An arginine on a loop of our target offers a binder both a positive charge and a long side chain to lean on. Other arginines lie nearby, and the site continues across strands bearing small, polar and aromatic residues. The protein is a DUF4279 domain-containing protein from Salinibacterium.

Here is the target sequence: MVIDGKASLSIKSLTHTAAAVTAVLGLEPTATAELGDPVGRVRTGSDGKPSMRERTHSIWVLDSPEMLSAEESDFSSVHGLIETLQPKRTALDKLREHYFIEIAWNGYSDRMQAGFLIPADLLAAMGALGIDFHGQVFFKQTGSGDES

And here is our starting minibinder, 94 residues long: MLELKIEKDGKTIRVVKVSDKKFTVEVDGVVLLVAEIDGNIIIFDDLNGFELGVVEVDGDNLDLLKSEDAPERNPEISDDVYFEIAKVVKKYMN

Predicted complex (target, then binder):
Amino acid sequence: MVIDGKASLSIKSLTHTAAAVTAVLGLEPTATAELGDPVGRVRTGSDGKPSMRERTHSIWVLDSPEMLSAEESDFSSVHGLIETLQPKRTALDKLREHYFIEIAWNGYSDRMQAGFLIPADLLAAMGALGIDFHGQVFFKQTGSGDES
Amino acid sequence: MLELKIEKDGKTIRVVKVSDKKFTVEVDGVVLLVAEIDGNIIIFDDLNGFELGVVEVDGDNLDLLKSEDAPERNPEISDDVYFEIAKVVKKYMN
């Protein structure tokens, strides 16, 4: 059994800003960062020259509410994001010219192996919006000494 | 698959090696971030690939460079926790 963790809309670009995504979609993000922004503080390198890690892409993220449940995933968090995005088809088509757009979904299982079923209508809805699904499933090992 | 448990700041941190260069990090049973080895740095991302920061490794020296953008993405992880994770992950650097 796989249960829902969290889903997010993730929009990234090597060339264009996260701020532009907000303007085009008319949706407030949960988090953004811009291409070329420092990841941390400027520091003096061993050669006496400034050194700074910079972001290699812009990122715009809109989170769904986190859903940790004892029930098998029905992908309700993904459905919620899709409903929000339905009126944004034209904006998403425009953004896709310079952005990579995906829904990132995280699932959990206490098994060594588990399947999940993505409903066909959900797959069709994501395809109609041109949005990739990026799924990750985390499998817990229960031998940690936590109560069994 | 390597599992290491750390008790820090009243939290249980579990670092799980998932490939030669990639680790998941659980805080009180919830995976919050991914650590990845890239040369002499350890990159910490959230589950969306939002980079939270890096630890730069130079011998025994660890230098944490946290993102100033969106600190709320993972506010439950203190600097000390990042350093403890990095000490574990460093053992697998070339």

Every structure and every change in binding comes from a model's prediction, and nothing has been measured. Each variant is built on the best design so far, the incumbent, and compared with it.

We begin with p.Val54Lys, on a binder strand where valine rests against the target's Arg53. The binder bearing this swap is predicted to stick far worse than the incumbent. The model cannot place it reliably, perhaps because lysine puts a positive charge beside an arginine.

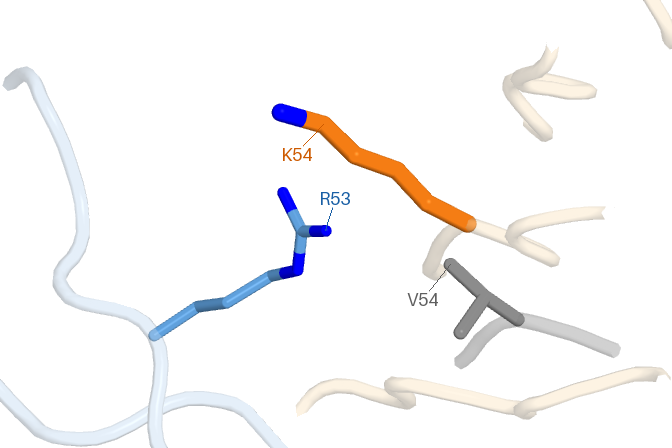
The swap p.Val54Lys near target Arg53, with the old side chain gray, the new one orange and target residues blue. The close-ups each come from a single predicted structure, whose polar contacts are dashed; the text follows the consensus of the predictions, so the two can differ.

Next comes p.Arg14Trp + p.Asp69Gln. The binder's strand residue Arg14 lies against target Gln141, while its loop residue Asp69 pairs with target Arg55 but sits near the like-charged Asp37. So here's the deal with this variant: it is predicted to bind better, and becomes the incumbent. Trp14 finds no consistent partner, and Gln69 hydrogen-bonds to Arg55. Easing the repulsion from Asp37 may help, though we cannot credit either swap alone.

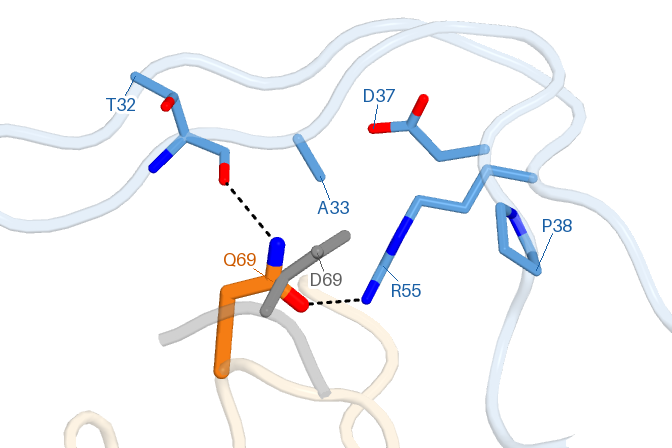
The swap p.Asp69Gln, with target Thr32, Asp37 and Arg55.

Now take p.Glu51Asp. This loop glutamate touches the target's Val39, forms a salt bridge with Arg53 and makes a backbone hydrogen bond to Arg55. Introduced into the binder, the swap gives a predicted affinity that is severely compromised. No dependable complex emerges. The charge is unchanged, so the shorter reach is a plausible cause.

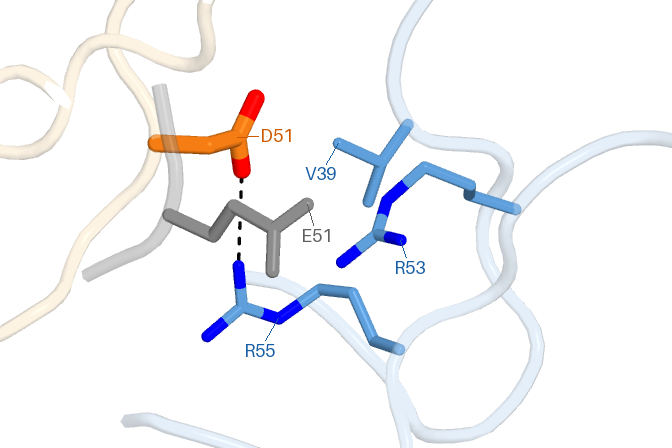
The swap p.Glu51Asp, with target Val39, Arg53 and Arg55.

In p.Leu2Ala + p.Gly49Ala, the binder's strand residue Leu2 has no regular target contact, and its loop residue Gly49 just grazes target Lys12, His57 and Ile59. This binder is expected to stick far worse than the incumbent. Its placement is uncertain. The loop may need glycine's flexibility, or the fold may need leucine's bulk.

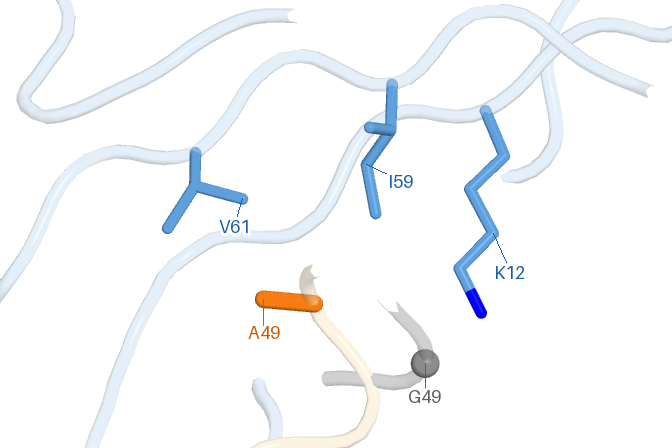
The swap p.Gly49Ala, with target Lys12, Ile59 and Val61.

Consider p.Arg73Ala. This loop arginine lies against the target's Ala31 and forms a salt bridge with the target's Asp63, although Lys6 puts a like charge nearby. The verdict here is weaker predicted binding. Ala73 has no lasting contact, and although binder Ile41 now meets Arg53, that apparently cannot replace the lost charge pair and packing.

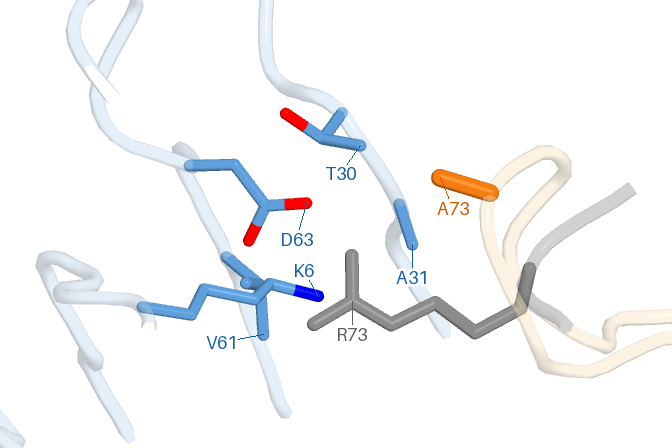
The swap p.Arg73Ala, with target Lys6, Ala31 and Asp63.

We turn to p.Phe50Leu + p.Leu65Val. The binder's loop residue Phe50 spreads over target Ala31, Thr32, Ala33 and Ile59, and its strand residue Leu65 leans on Arg41 and Arg43. Together, the swaps improve the computed affinity, and we carry both forward. Leu50 keeps only Ile59, while Val65 meets Gly40 and Arg41. Target Arg53 changes partners, from binder Glu51 and Val54 to Asp38 and Ile41. Smaller side chains may let the surfaces settle differently, but neither swap is tested alone.

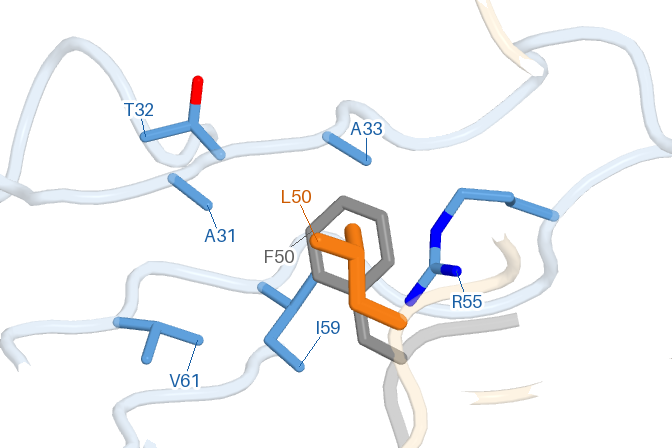
The swap p.Phe50Leu, with target Ala31, Thr32, Ala33 and Ile59.

With p.Leu64Tyr, we change a strand residue that only brushes the target's Arg41. The resulting binder is predicted to hold on less well than the incumbent. Tyr64 makes a backbone hydrogen bond to Arg41, and more packing appears elsewhere, so the contacts do not explain the decline.

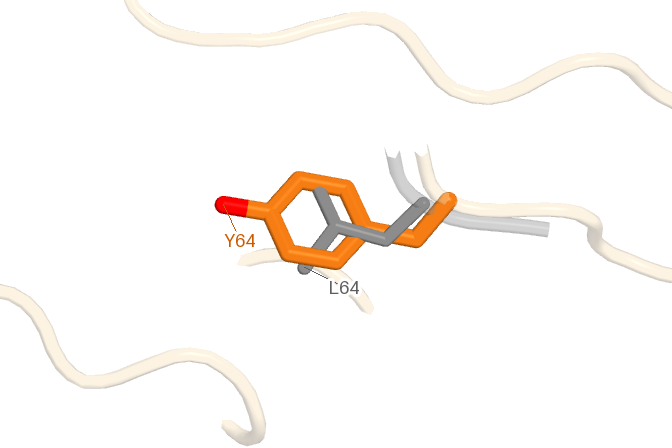
The swap p.Leu64Tyr, with no target residue near enough to be drawn.

Then comes p.Leu2Lys + p.Arg73Tyr. Binder Leu2 has no settled target partner, while Arg73 engages the target's Ala31 and Asp63. Here's the deal with this pair: modelled binding is far worse. No trustworthy arrangement is found. Tyrosine cannot supply the salt bridge, and lysine could disturb the binder's fold, so either might be responsible.

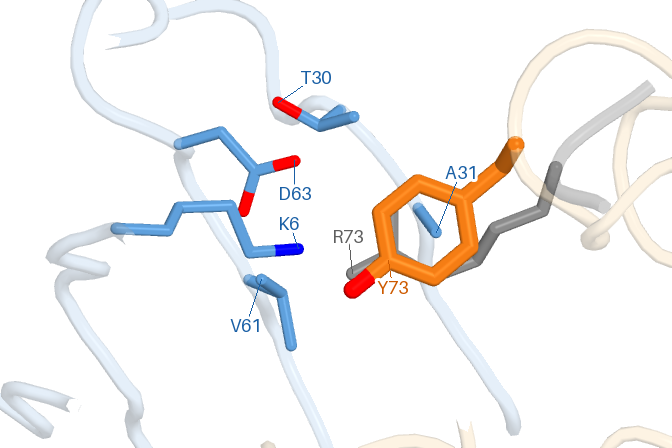
The swap p.Arg73Tyr, with target Lys6, Ala31 and Asp63.

What about p.Ile41Ser + p.Glu51His? In the incumbent, the strand residue Ile41 rests on target Arg53, and Glu51 on Val39. With both swaps, predicted affinity is roughly conserved, and the incumbent stays. Ser41 hydrogen-bonds to Arg53, and His51 still touches Val39. Binder Glu56 gains a salt bridge to Arg53, while binder Asp63 loses its own to Arg43. Since histidine is tolerated here and aspartate fared badly earlier, reach may matter more than charge at position 51.

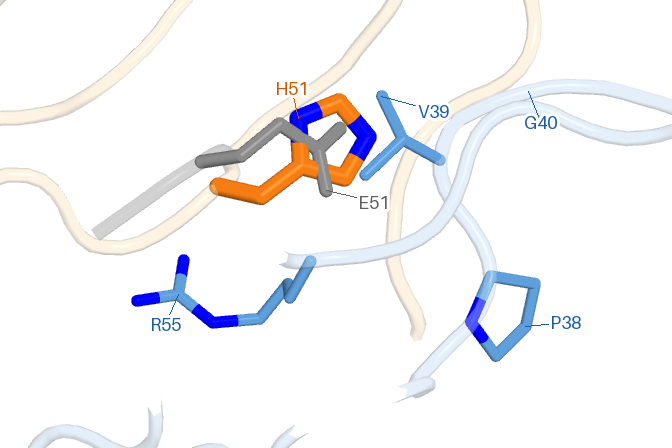
The swap p.Glu51His, with target Val39 and Arg55.

Now we try p.Gln69Glu, where the loop glutamine currently hydrogen-bonds to the backbone of target Thr32. The binder carrying glutamate is predicted to stick far worse than the incumbent. It gains a salt bridge with Arg55, but the Thr32 bond goes, and binder Val54 leaves Val39 and Gly40. Glutamine can donate a hydrogen bond where a carboxylate cannot, which may explain why both acids appear in poorer designs.

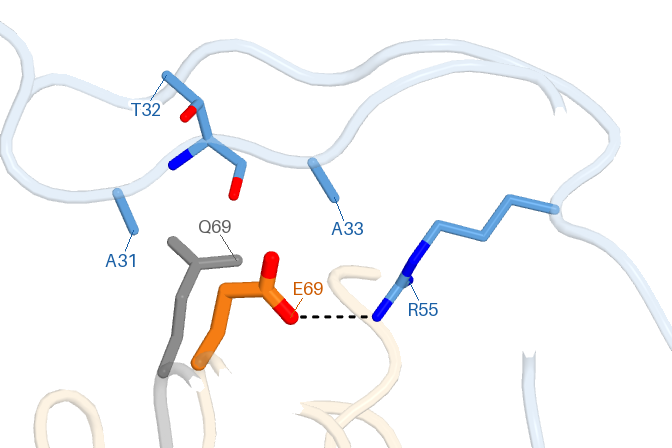
The swap p.Gln69Glu, with target Thr32 and Arg55.

Take p.Asn48Gly + p.Glu56Gln. The binder's loop residue Asn48 hydrogen-bonds to target Ser8, makes a backbone bond to Lys12 and touches Val61, while its strand residue Glu56 pairs with Arg43. The story with this variant is much weaker expected binding. Gly48 has just a backbone bond to Ser10, and Gln56 merely rests against Arg43. Losing either the asparagine's fit or the salt bridge could account for it.

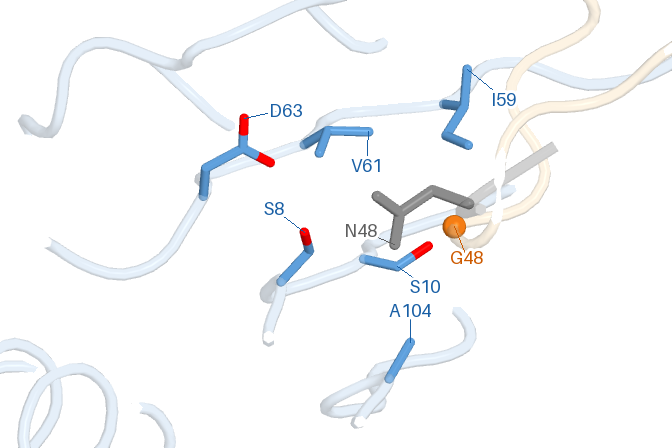
The swap p.Asn48Gly, with target Ser8, Ser10 and Val61.

In p.Arg73Phe, we again replace the arginine that reaches the target's Ala31 and Asp63. This swap leaves the computed affinity badly compromised. The ring lies against Ala31 and Val61, but the binder shifts, and its Asn48 loses the bond to Ser8. Every replacement tried here removes the positive charge, suggesting that the salt bridge helps hold the binder in position.

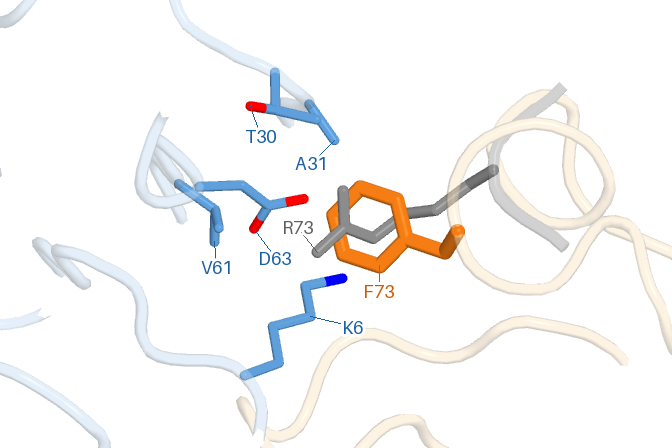
The swap p.Arg73Phe, with target Ala31, Val61 and Asp63.

Next is p.Val65Asp, on the strand where valine touches the target's Gly40 and Arg41. The binder bearing it is predicted to stick far better, and takes over as incumbent. Asp65 keeps the Gly40 contact, hydrogen-bonds to the backbone of Arg41 and forms a salt bridge with Arg43. Binder Glu51 also regains its bonds to Arg53 and Arg55, though some contacts elsewhere lapse. A short acid seems well matched to this positive loop and the strand beside it.

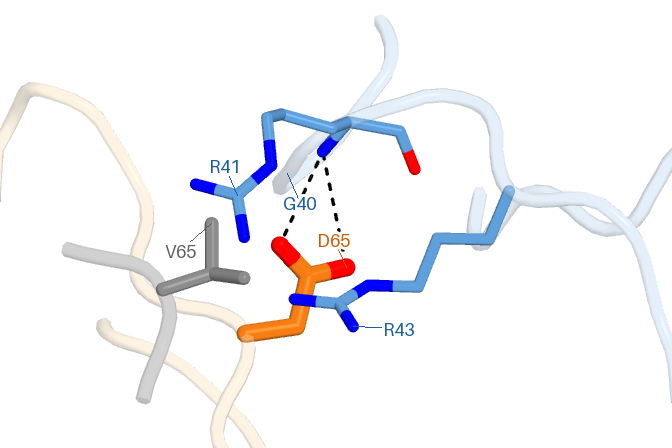
The swap p.Val65Asp, with target Gly40, Arg41 and Arg43.

For p.Lys5Tyr + p.Ile43Gln, both positions are on binder strands: Lys5 makes no sustained target contact, and Ile43 leans on Arg53. Here's how this one goes: it is predicted to bind worse. Tyr5 finds no partner either, and Gln43 hardly reaches Arg53. Lost nonpolar packing is a reasonable guess, though the tyrosine could contribute.

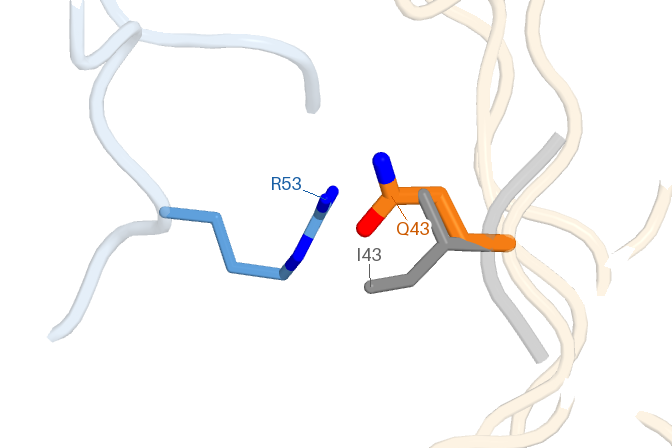
The swap p.Ile43Gln, with target Arg53.

Now consider p.Val31Ile + p.Asp65Asn. The binder's strand residue Val31 makes a backbone hydrogen bond to target Tyr108 and touches Phe138, while Asp65 engages Gly40, Arg41 and Arg43. Introduced together, the swaps sharply reduce predicted affinity. Ile31 contacts both rings but loses the backbone bond. Asn65 still hydrogen-bonds to Arg41 but cannot form the salt bridge with Arg43. Either loss could matter.

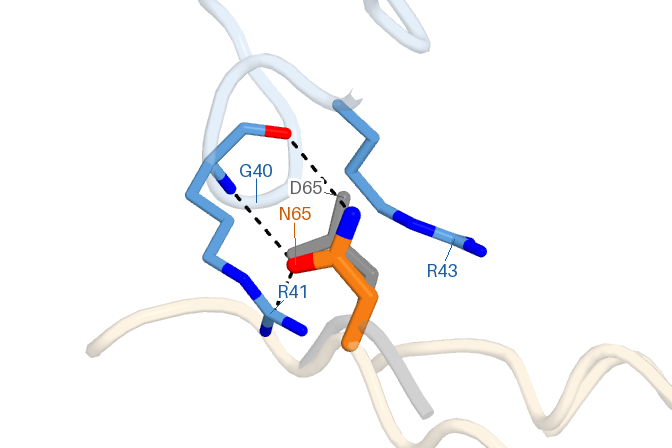
The swap p.Asp65Asn, with target Gly40, Arg41 and Arg43.

Our best design therefore carries p.Arg14Trp + p.Phe50Leu + p.Leu65Asp + p.Asp69Gln. It is predicted to bind far better than the start, with a confidently modelled interface in which Trp14 now lies against target Gln141.

Here is its sequence: MLELKIEKDGKTIWVVKVSDKKFTVEVDGVVLLVAEIDGNIIIFDDLNGLELGVVEVDGDNLDLDKSEQAPERNPEISDDVYFEIAKVVKKYMN

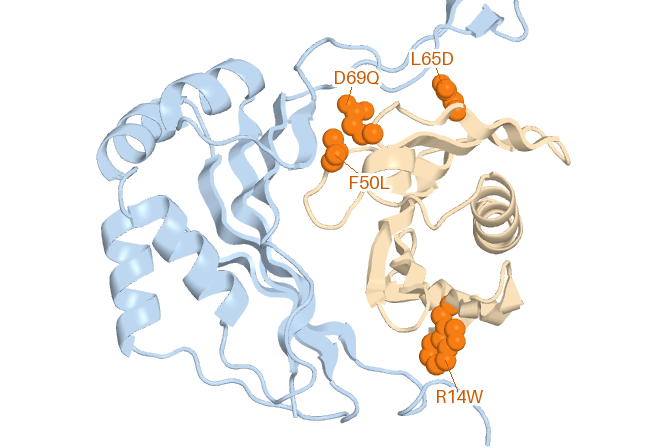
The whole final complex, with the target pale blue, the binder pale orange and side chains that differ from the start as orange spheres.

So what does this target want? The predictions favor acids at binder positions 63 and 65 facing target Arg43, an arginine at 73 facing the target's Asp63, and a neutral glutamine at 69 for Thr32 and Arg55. Around Arg53, they favor nonpolar side chains at 43 and 54, with enough reach at 51 to touch Val39. Binder Val31 and Leu47 cover Phe138, Leu50 covers Ile59, and Asn48 meets Lys12 and Val61, although their individual contributions remain untested. The predictions discourage lysine at 54, aspartate at 51, tyrosine at 64, glutamate at 69, and small or aromatic replacements at 73.